Mutating a minibinder against a DUF3850 domain

The target is a DUF3850 domain-containing protein from a marine sediment metagenome.

Target sequence: MTIHFLKTDHETYRNMESGEKTFDYRKNDRDFKVRDKVTLRDYFPDIRGRYTQEYDVYGSSIDFEITYILYGGKYGLPDNYCIMQLKRLRGMYYG

The site is a face of beta strands, bordered by a loop and the C-terminal tail. A helical minibinder of 93 residues meets it mainly through helix 2, the following loop and helix 4.

Starting design: GLTEKDVEKIVKNGSVEEVWDLLSDVRNNPRFLIVVIKTAIERFKKTKDKTLKKIIVYSARSILAKNYKREKDPEILKQYDELFDAIEEVKKQ

Predicted structure:
Amino acid sequence: MTIHFLKTDHETYRNMESGEKTFDYRKNDRDFKVRDKVTLRDYFPDIRGRYTQEYDVYGSSIDFEITYILYGGKYGLPDNYCIMQLKRLRGMYYG
Amino acid sequence: GLTEKDVEKIVKNGSVEEVWDLLSDVRNNPRFLIVVIKTAIERFKKTKDKTLKKIIVYSARSILAKNYKREKDPEILKQYDELFDAIEEVKKQ
Repeated sequence: MTIHFLKTDHETYRNMESGEKTFDYRKNDRDFKVRDKVTLRDYFPDIRGRYTQEYDVYGSSIDFEITYILYGGKYGLPDNYCIMQLKRLRGMYYG
Repeated sequence: GLTEKDVEKIVKNGSVEEVWDLLSDVRNNPRFLIVVIKTAIERFKKTKDKTLKKIIVYSARSILAKNYKREKDPEILKQYDELFDAIEEVKKQ
């Protein structure tokens, strides 16, 4: 079981954060497996974190578990790509 | 139930994956969150574990920032400010 820290473009990050998007499509270059953990990092490549409307750009991230992977090579998906279903982690101990 | 001492022991002795899981589990509890992040930083200072660094700089920082926006207790906010400073020092290492 592995923790993957992935750069994510800002548009995708916002949609994943809101729950509008629940999957991630990318190159399968890290041996992604079901039940692996994923931290998506909000990536702004050109400004020191005060560039846009994002609250805490250089430190912003969200955490998921991979619950399903569609590997490439079928349905028109390239062989070296995959689509990962990501379940948002919500926490258990409130205080 | 889970105590602050239990939380501290898990962060000191557990795998980095267990630390990541615990951080996720306690993300909405200010007191447990403070213990996890403080103890994780102390562990990083001793071990220099690269995965733990990423957990602190990315996951912990983001959770802390979200909690900061909704926190009203000035004593908790002061502790959060101290943790932000400590996380910046971790990031530089």

Everything that follows, structures and binding outcomes alike, is computed rather than measured. Each step mutates the binder and is compared with the working design, the best so far.

We begin with F32E+K54Q+K69M. Phe32, in helix 3, grazes target Tyr93; in helix 4, Lys54 rests on target Phe5 and Lys69 has no lasting partner. The set is predicted to be damaging. No reliable complex emerges, so the cause stays open.

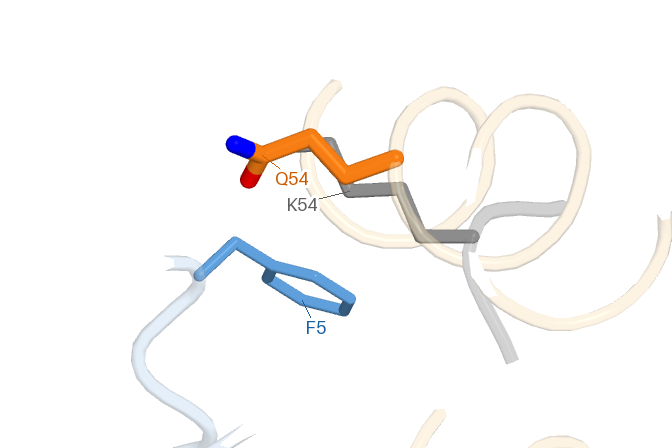
K54Q beside target Phe5, with the old side chain gray, the new one orange and the target blue. Only one of the repeated predictions is pictured each time, with dashes for its possible hydrogen bonds; the discussion ignores those that don't recur across predictions.

Next is D21N+N29M+Y58L. Asp21, in helix 2, pairs with target Lys37; loop residue Asn29 touches the tail; Tyr58, in helix 4, lies on target Phe5 and hydrogen-bonds to Arg41. The variant ranks lower and cannot be placed with confidence. Losing the salt bridge or the ring could be responsible.

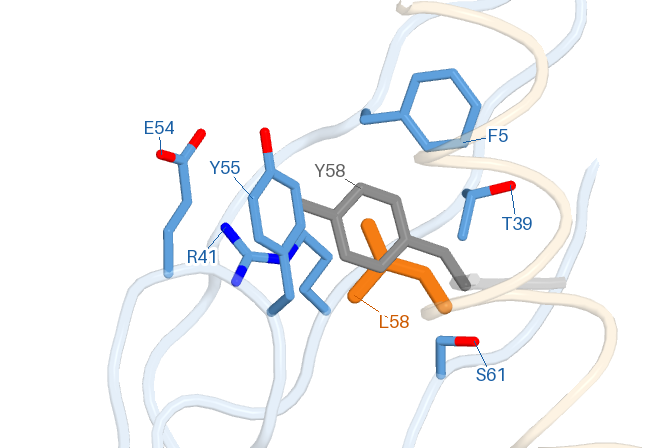
Y58L near target Phe5, Arg41 and Ser61.

Step three is E17V+Y58F+K91A. Glu17, in helix 2, touches target Ile3, Tyr58 sits against Phe5 and Arg41, and Lys91, in helix 5, brushes target Tyr58. This is predicted to strengthen binding greatly and becomes the working design. Val17 contacts target Ile3 and Lys37, while Phe58 loses the hydrogen bond to Arg41 but keeps its packing and reaches target Tyr55. Nonpolar side chains plausibly suit this patch, though the credit is shared.

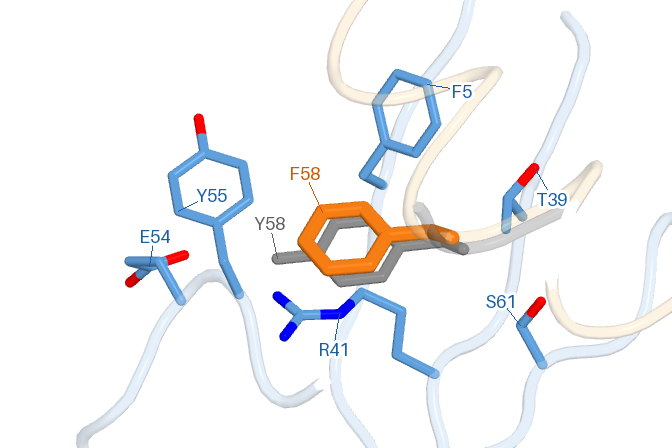
Y58F among target Phe5, Arg41 and Tyr55.

F58Y+I63T then restores the hydroxyl to that ring and changes Ile63, a helix 4 residue skimming target Asp63. The pair is computed to be unfavorable. Tyr58 loses target Tyr55 without regaining the Arg41 hydrogen bond, and Thr63 finds no stable partner. An unpaired hydroxyl may be costly here.

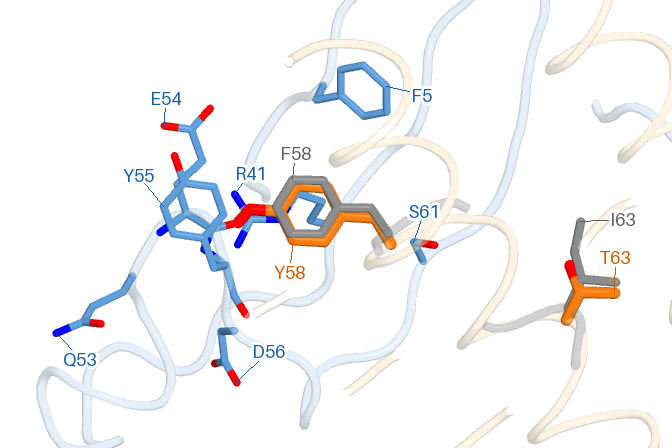
F58Y+I63T with target Phe5, Arg41 and Tyr55.

In L2A+T51I, Leu2, near the binder's N-terminus, leans on target Tyr93, and Thr51, in helix 4, grazes target Ile3 and Phe5. Affinity is expected to fall sharply. Ile51 adds little, while Ala2 contacts target Tyr94 instead and binder Asp25 loses its backbone bond to Tyr93. Leucine's bulk may help hold the tail in register.

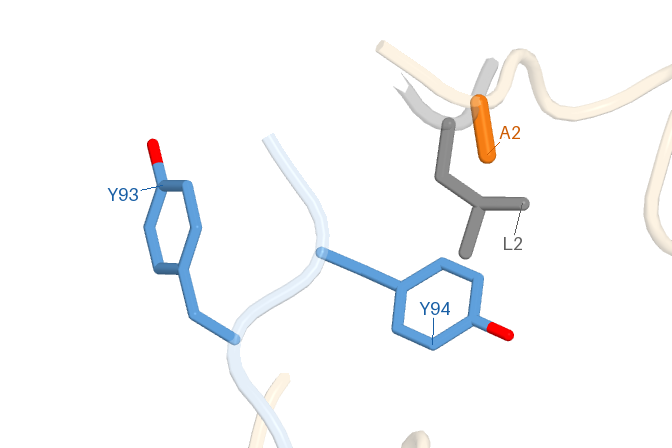
L2A beside target Tyr93 and Tyr94.

With N28Y+F58Q, we replace loop residue Asn28, which bonds to the backbone of target Arg90 and touches Tyr94, along with the ring on target Phe5. The result ranks far lower. No dependable structure remains, though this is again a variant without an aromatic residue at 58.

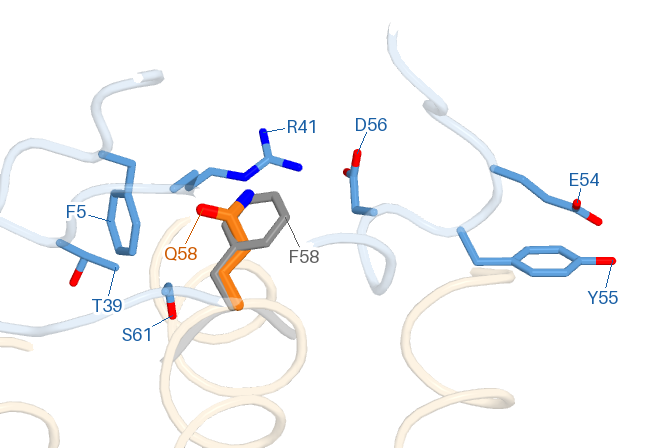
F58Q near target Phe5, Arg41 and Tyr55.

Now consider R27H+V57I+F58I. Loop residue Arg27 forms a salt bridge with target Asp63 and bonds to the backbone of Leu89; in helix 4, Val57 touches target Tyr55 and Phe58 covers Phe5. The combination is predicted to be severely damaging, with no credible placement. A branched side chain may be a poor substitute for a flat ring, but the other mutations could also contribute.

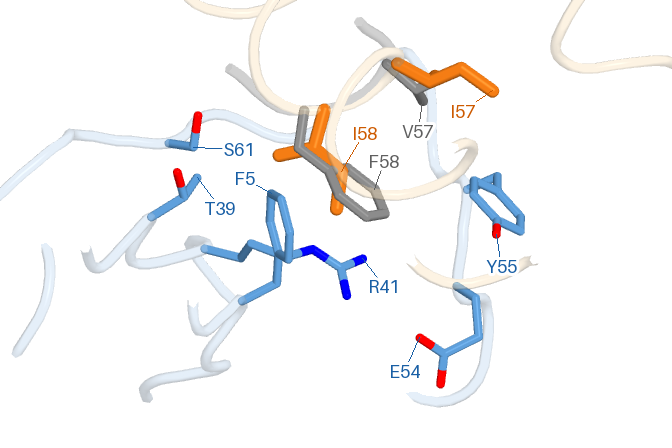
F58I+V57I, laid onto the earlier design's pose, near target Phe5, Arg41 and Tyr55.

R27M+R61K exchanges that same arginine and Arg61, in helix 4, which bonds to the backbone of target Val57 and Gly59 and packs against Val57 and Tyr58. Binding is predicted to weaken markedly. Met27 still touches target Arg90 and Gly91 but makes no polar bonds; Lys61 keeps its backbone bonds but loses target Tyr58. Either loss could matter.

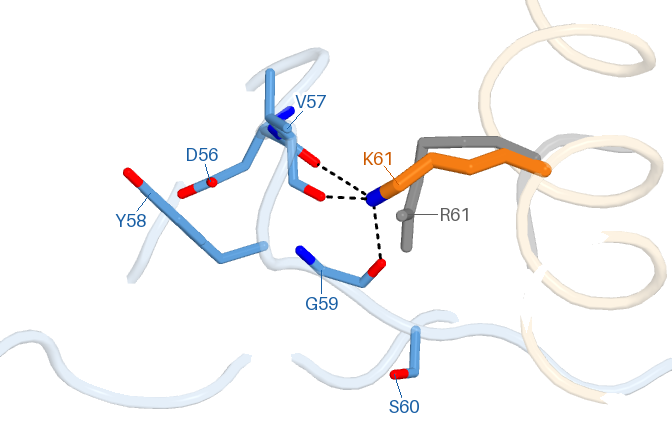
R61K along the target loop from Asp56 to Ser60.

Step nine, R27L+K54R, replaces Arg27, the partner of target Asp63, and Lys54, which rests on Phe5. It is computed to be highly unfavorable. Arg54 retains its packing, whereas Leu27, like methionine, loses the bonds to target Asp63 and Leu89. That suggests a cost to leaving those groups unpaired.

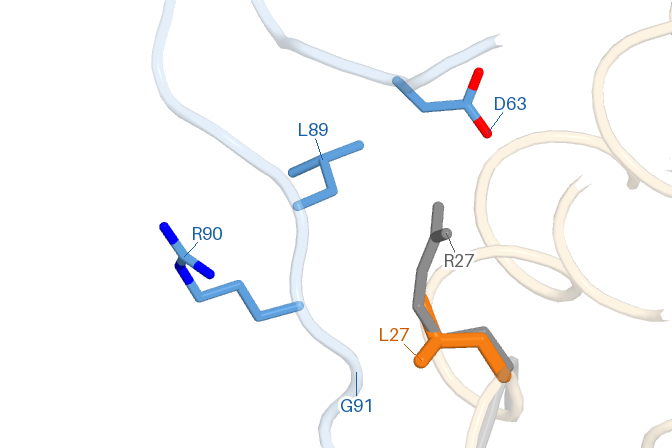
R27L near target Asp63, Leu89, Arg90 and Gly91.

We come to W20R+D25E+R27K. In helix 2, Trp20 spans target Ile3, Lys37, Asp63 and Leu89 and hydrogen-bonds to Thr39, while Asp25 pairs backbones with target Met92 and Tyr93. Arg27 bridges to Asp63. The trio is expected to reduce affinity greatly. Arg20 takes over that bridge but loses target Leu89 and Thr39, Glu25 loses Tyr93, and Lys27 approaches target Arg88. Lost packing and charge repulsion probably outweigh the new polar bonds.

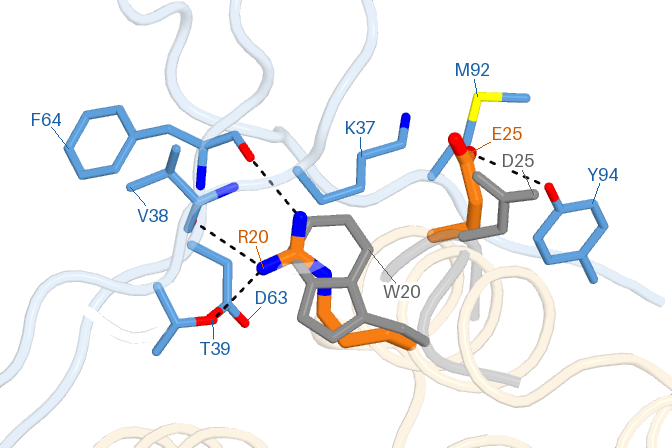
W20R+D25E with target Lys37, Thr39, Asp63 and Met92.

S24V+R27Q pairs a mutation of Ser24, a helix 2 residue just brushing target Leu89 and Gly91, with another replacement of the bridging arginine. This is predicted to be advantageous and is carried forward. Val24 packs against target Asp63 and Leu89, and Gln27 preserves the bond to the Leu89 backbone. The salt bridge therefore seems dispensable here, perhaps because valine fills space while glutamine supplies an uncharged hydrogen-bond donor.

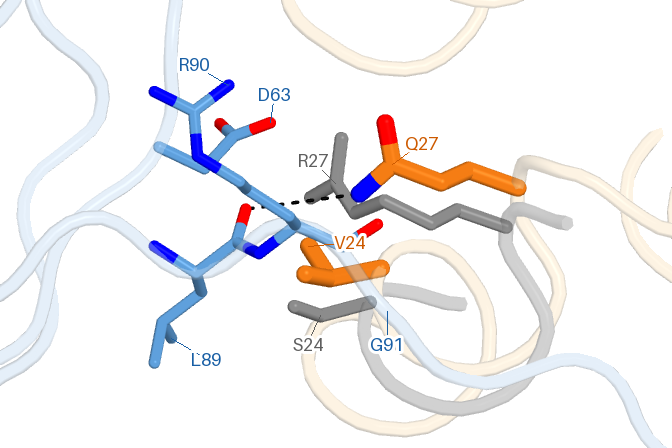
R27Q+S24V beside target Asp63, Leu89 and Arg90.

Next we have D25E+N29H+K54E. Asp25 now pairs backbones with target Met92, Asn29 touches Tyr93, and Lys54 lies on Phe5. The set is predicted to be tolerated, ranking about level, and is not adopted. Glu25 and His29 engage more of the tail and Glu54 stays on target Phe5; why the added contacts bring no gain is unclear.

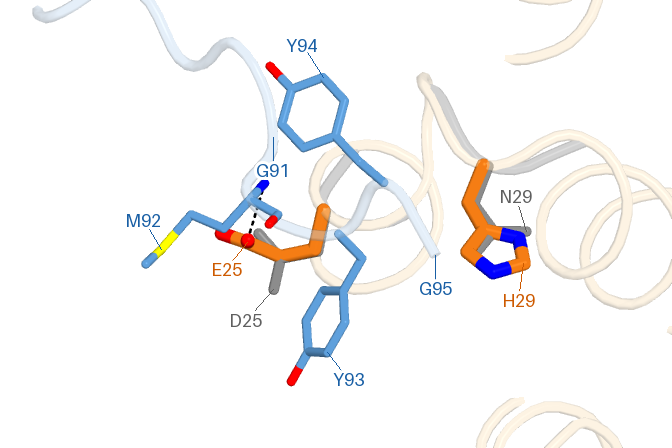
D25E+N29H along the target tail from Gly91 to Gly95.

In N29W+F58K+F84W, Asn29 starts on target Tyr93, Phe58 on Phe5 and Arg41, and Phe84, in helix 5, has no regular target contact. The variant ranks much lower. The binder docks differently, with Trp29 on the patch around target Ile3 and Thr39, and Lys58 paired with target Glu54 and Asp56. Removing one aromatic anchor while adding another may drive the rearrangement.

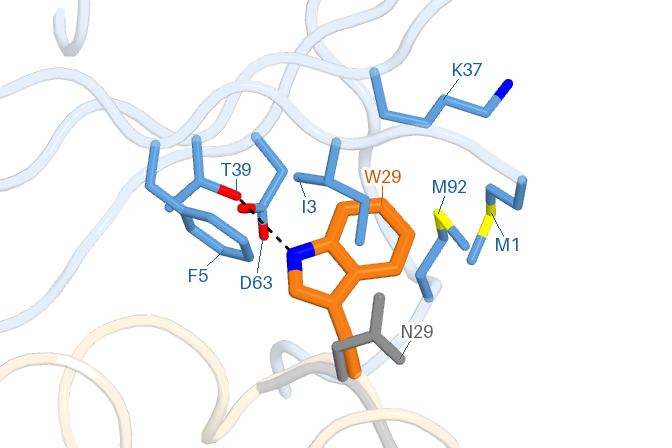
N29W, with the old binder laid onto the new pose, near target Ile3, Phe5, Lys37 and Thr39.

Step fourteen is D25E+K54E+I63K. Asp25 meets the backbone of target Met92, Lys54 touches Phe5, and Ile63 has been only a marginal neighbor of target Asp63. These mutations are expected to enhance affinity and join the working design. Lys63 forms a salt bridge with target Asp63 and Glu25 pairs with Met92 and Tyr93, although Gln27 lets go of Leu89. Since the other two mutations brought no gain alongside N29H, the lysine is the likeliest contributor, giving Asp63 a positive partner again.

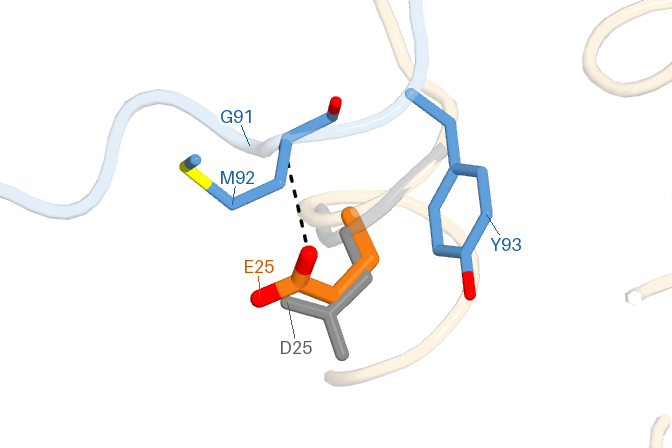
D25E beside target Gly91, Met92 and Tyr93.

We turn to P30R+S59E+A91K. Pro30, in helix 3, grazes target Gly95; Ser59, in helix 4, lightly touches target Thr39, Ser61 and Asp63; Ala91 has no lasting partner. Together they are predicted to weaken binding. Glu59 bonds to target Thr39 and Arg41, but neither new positive residue engages the target, and binder Glu25 and Asn29 lose some tail contacts. Burying a charge or removing the proline may cost more than the new bonds return.

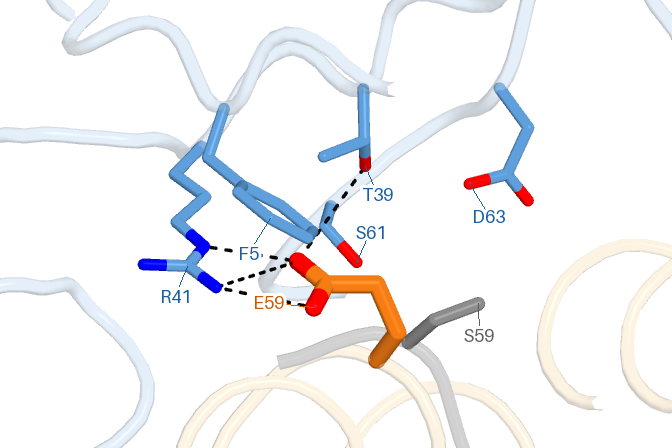
S59E among target Phe5, Thr39 and Arg41.

N29H+Y80I+D85E alters Asn29, now bonded to the backbone of target Tyr93 and Tyr94, and two helix 5 residues with no consistent target contact. The change is computed to be neutral, so the working design stands. His29 lies along the tail without those bonds, its packing perhaps compensating, while Ile80 and Glu85 remain unengaged.

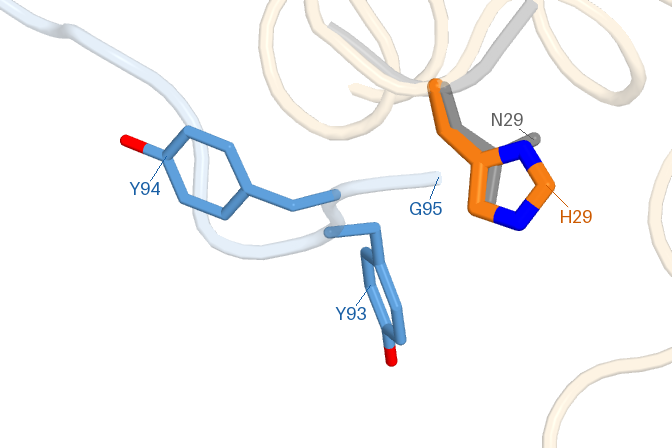
N29H beside target Tyr93, Tyr94 and Gly95.

W20I+E54F replaces the tryptophan spanning the strands and the glutamate on target Phe5. The pair ranks lower. Phe54 touches the same partner, but Ile20 retains only target Ile3, and binder Glu25 loses its bonds to Met92. Isoleucine probably lacks both the breadth of the indole ring and its hydrogen bond to target Thr39.

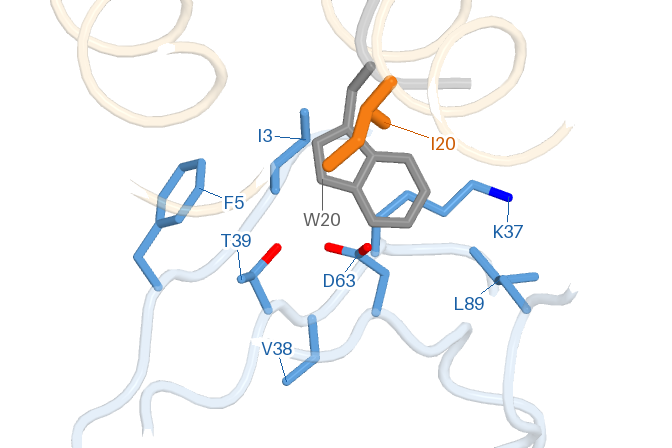
W20I near target Ile3, Lys37, Thr39 and Leu89.

The best design overall comes from step fourteen and carries E17V+S24V+D25E+R27Q+K54E+Y58F+I63K+K91A. It ranks far higher than the start, and its interface is predicted with confidence.

Final design: GLTEKDVEKIVKNGSVVEVWDLLVEVQNNPRFLIVVIKTAIERFKKTKDKTLKEIIVFSARSKLAKNYKREKDPEILKQYDELFDAIEEVAKQ

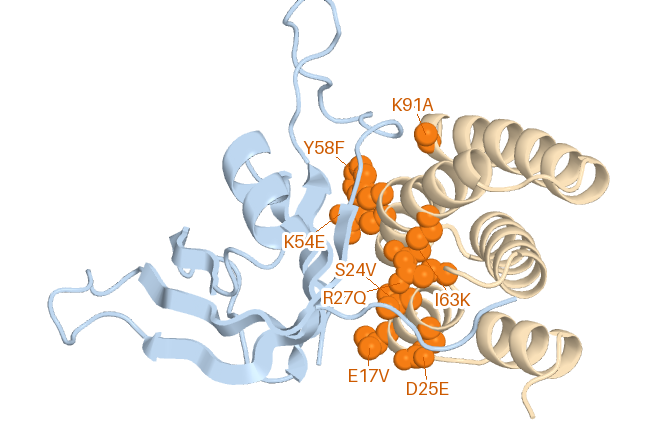
The whole final complex, with the target pale blue, the binder pale orange and the side chains that differ from the start as orange spheres.

So what does this target want? Although most mutations were tested in groups, the predictions favor two aromatic anchors on the binder: tryptophan at 20, across target Ile3, Lys37, Thr39 and Leu89, and phenylalanine at 58, against target Phe5 and Arg41. Compact nonpolar valines at 17 and 24 extend that packing.

They also favor complementary charges, with binder Asp21 facing target Lys37 and binder Lys63 facing target Asp63, while binder Arg61 holds the loop around target Val57. The target's tail appears to suit leucine at binder position 2 and backbone hydrogen bonds from Glu25, Gln27, Asn28 and Asn29. Position 54 seems permissive, and histidine is accepted at 29.

The predictions argue against removing either aromatic anchor, shrinking Leu2, or placing nonpolar residues at 27, where a lysine also risks repulsion from target Arg88. They also caution against adding a salt bridge at the expense of packing or of the hold on the tail.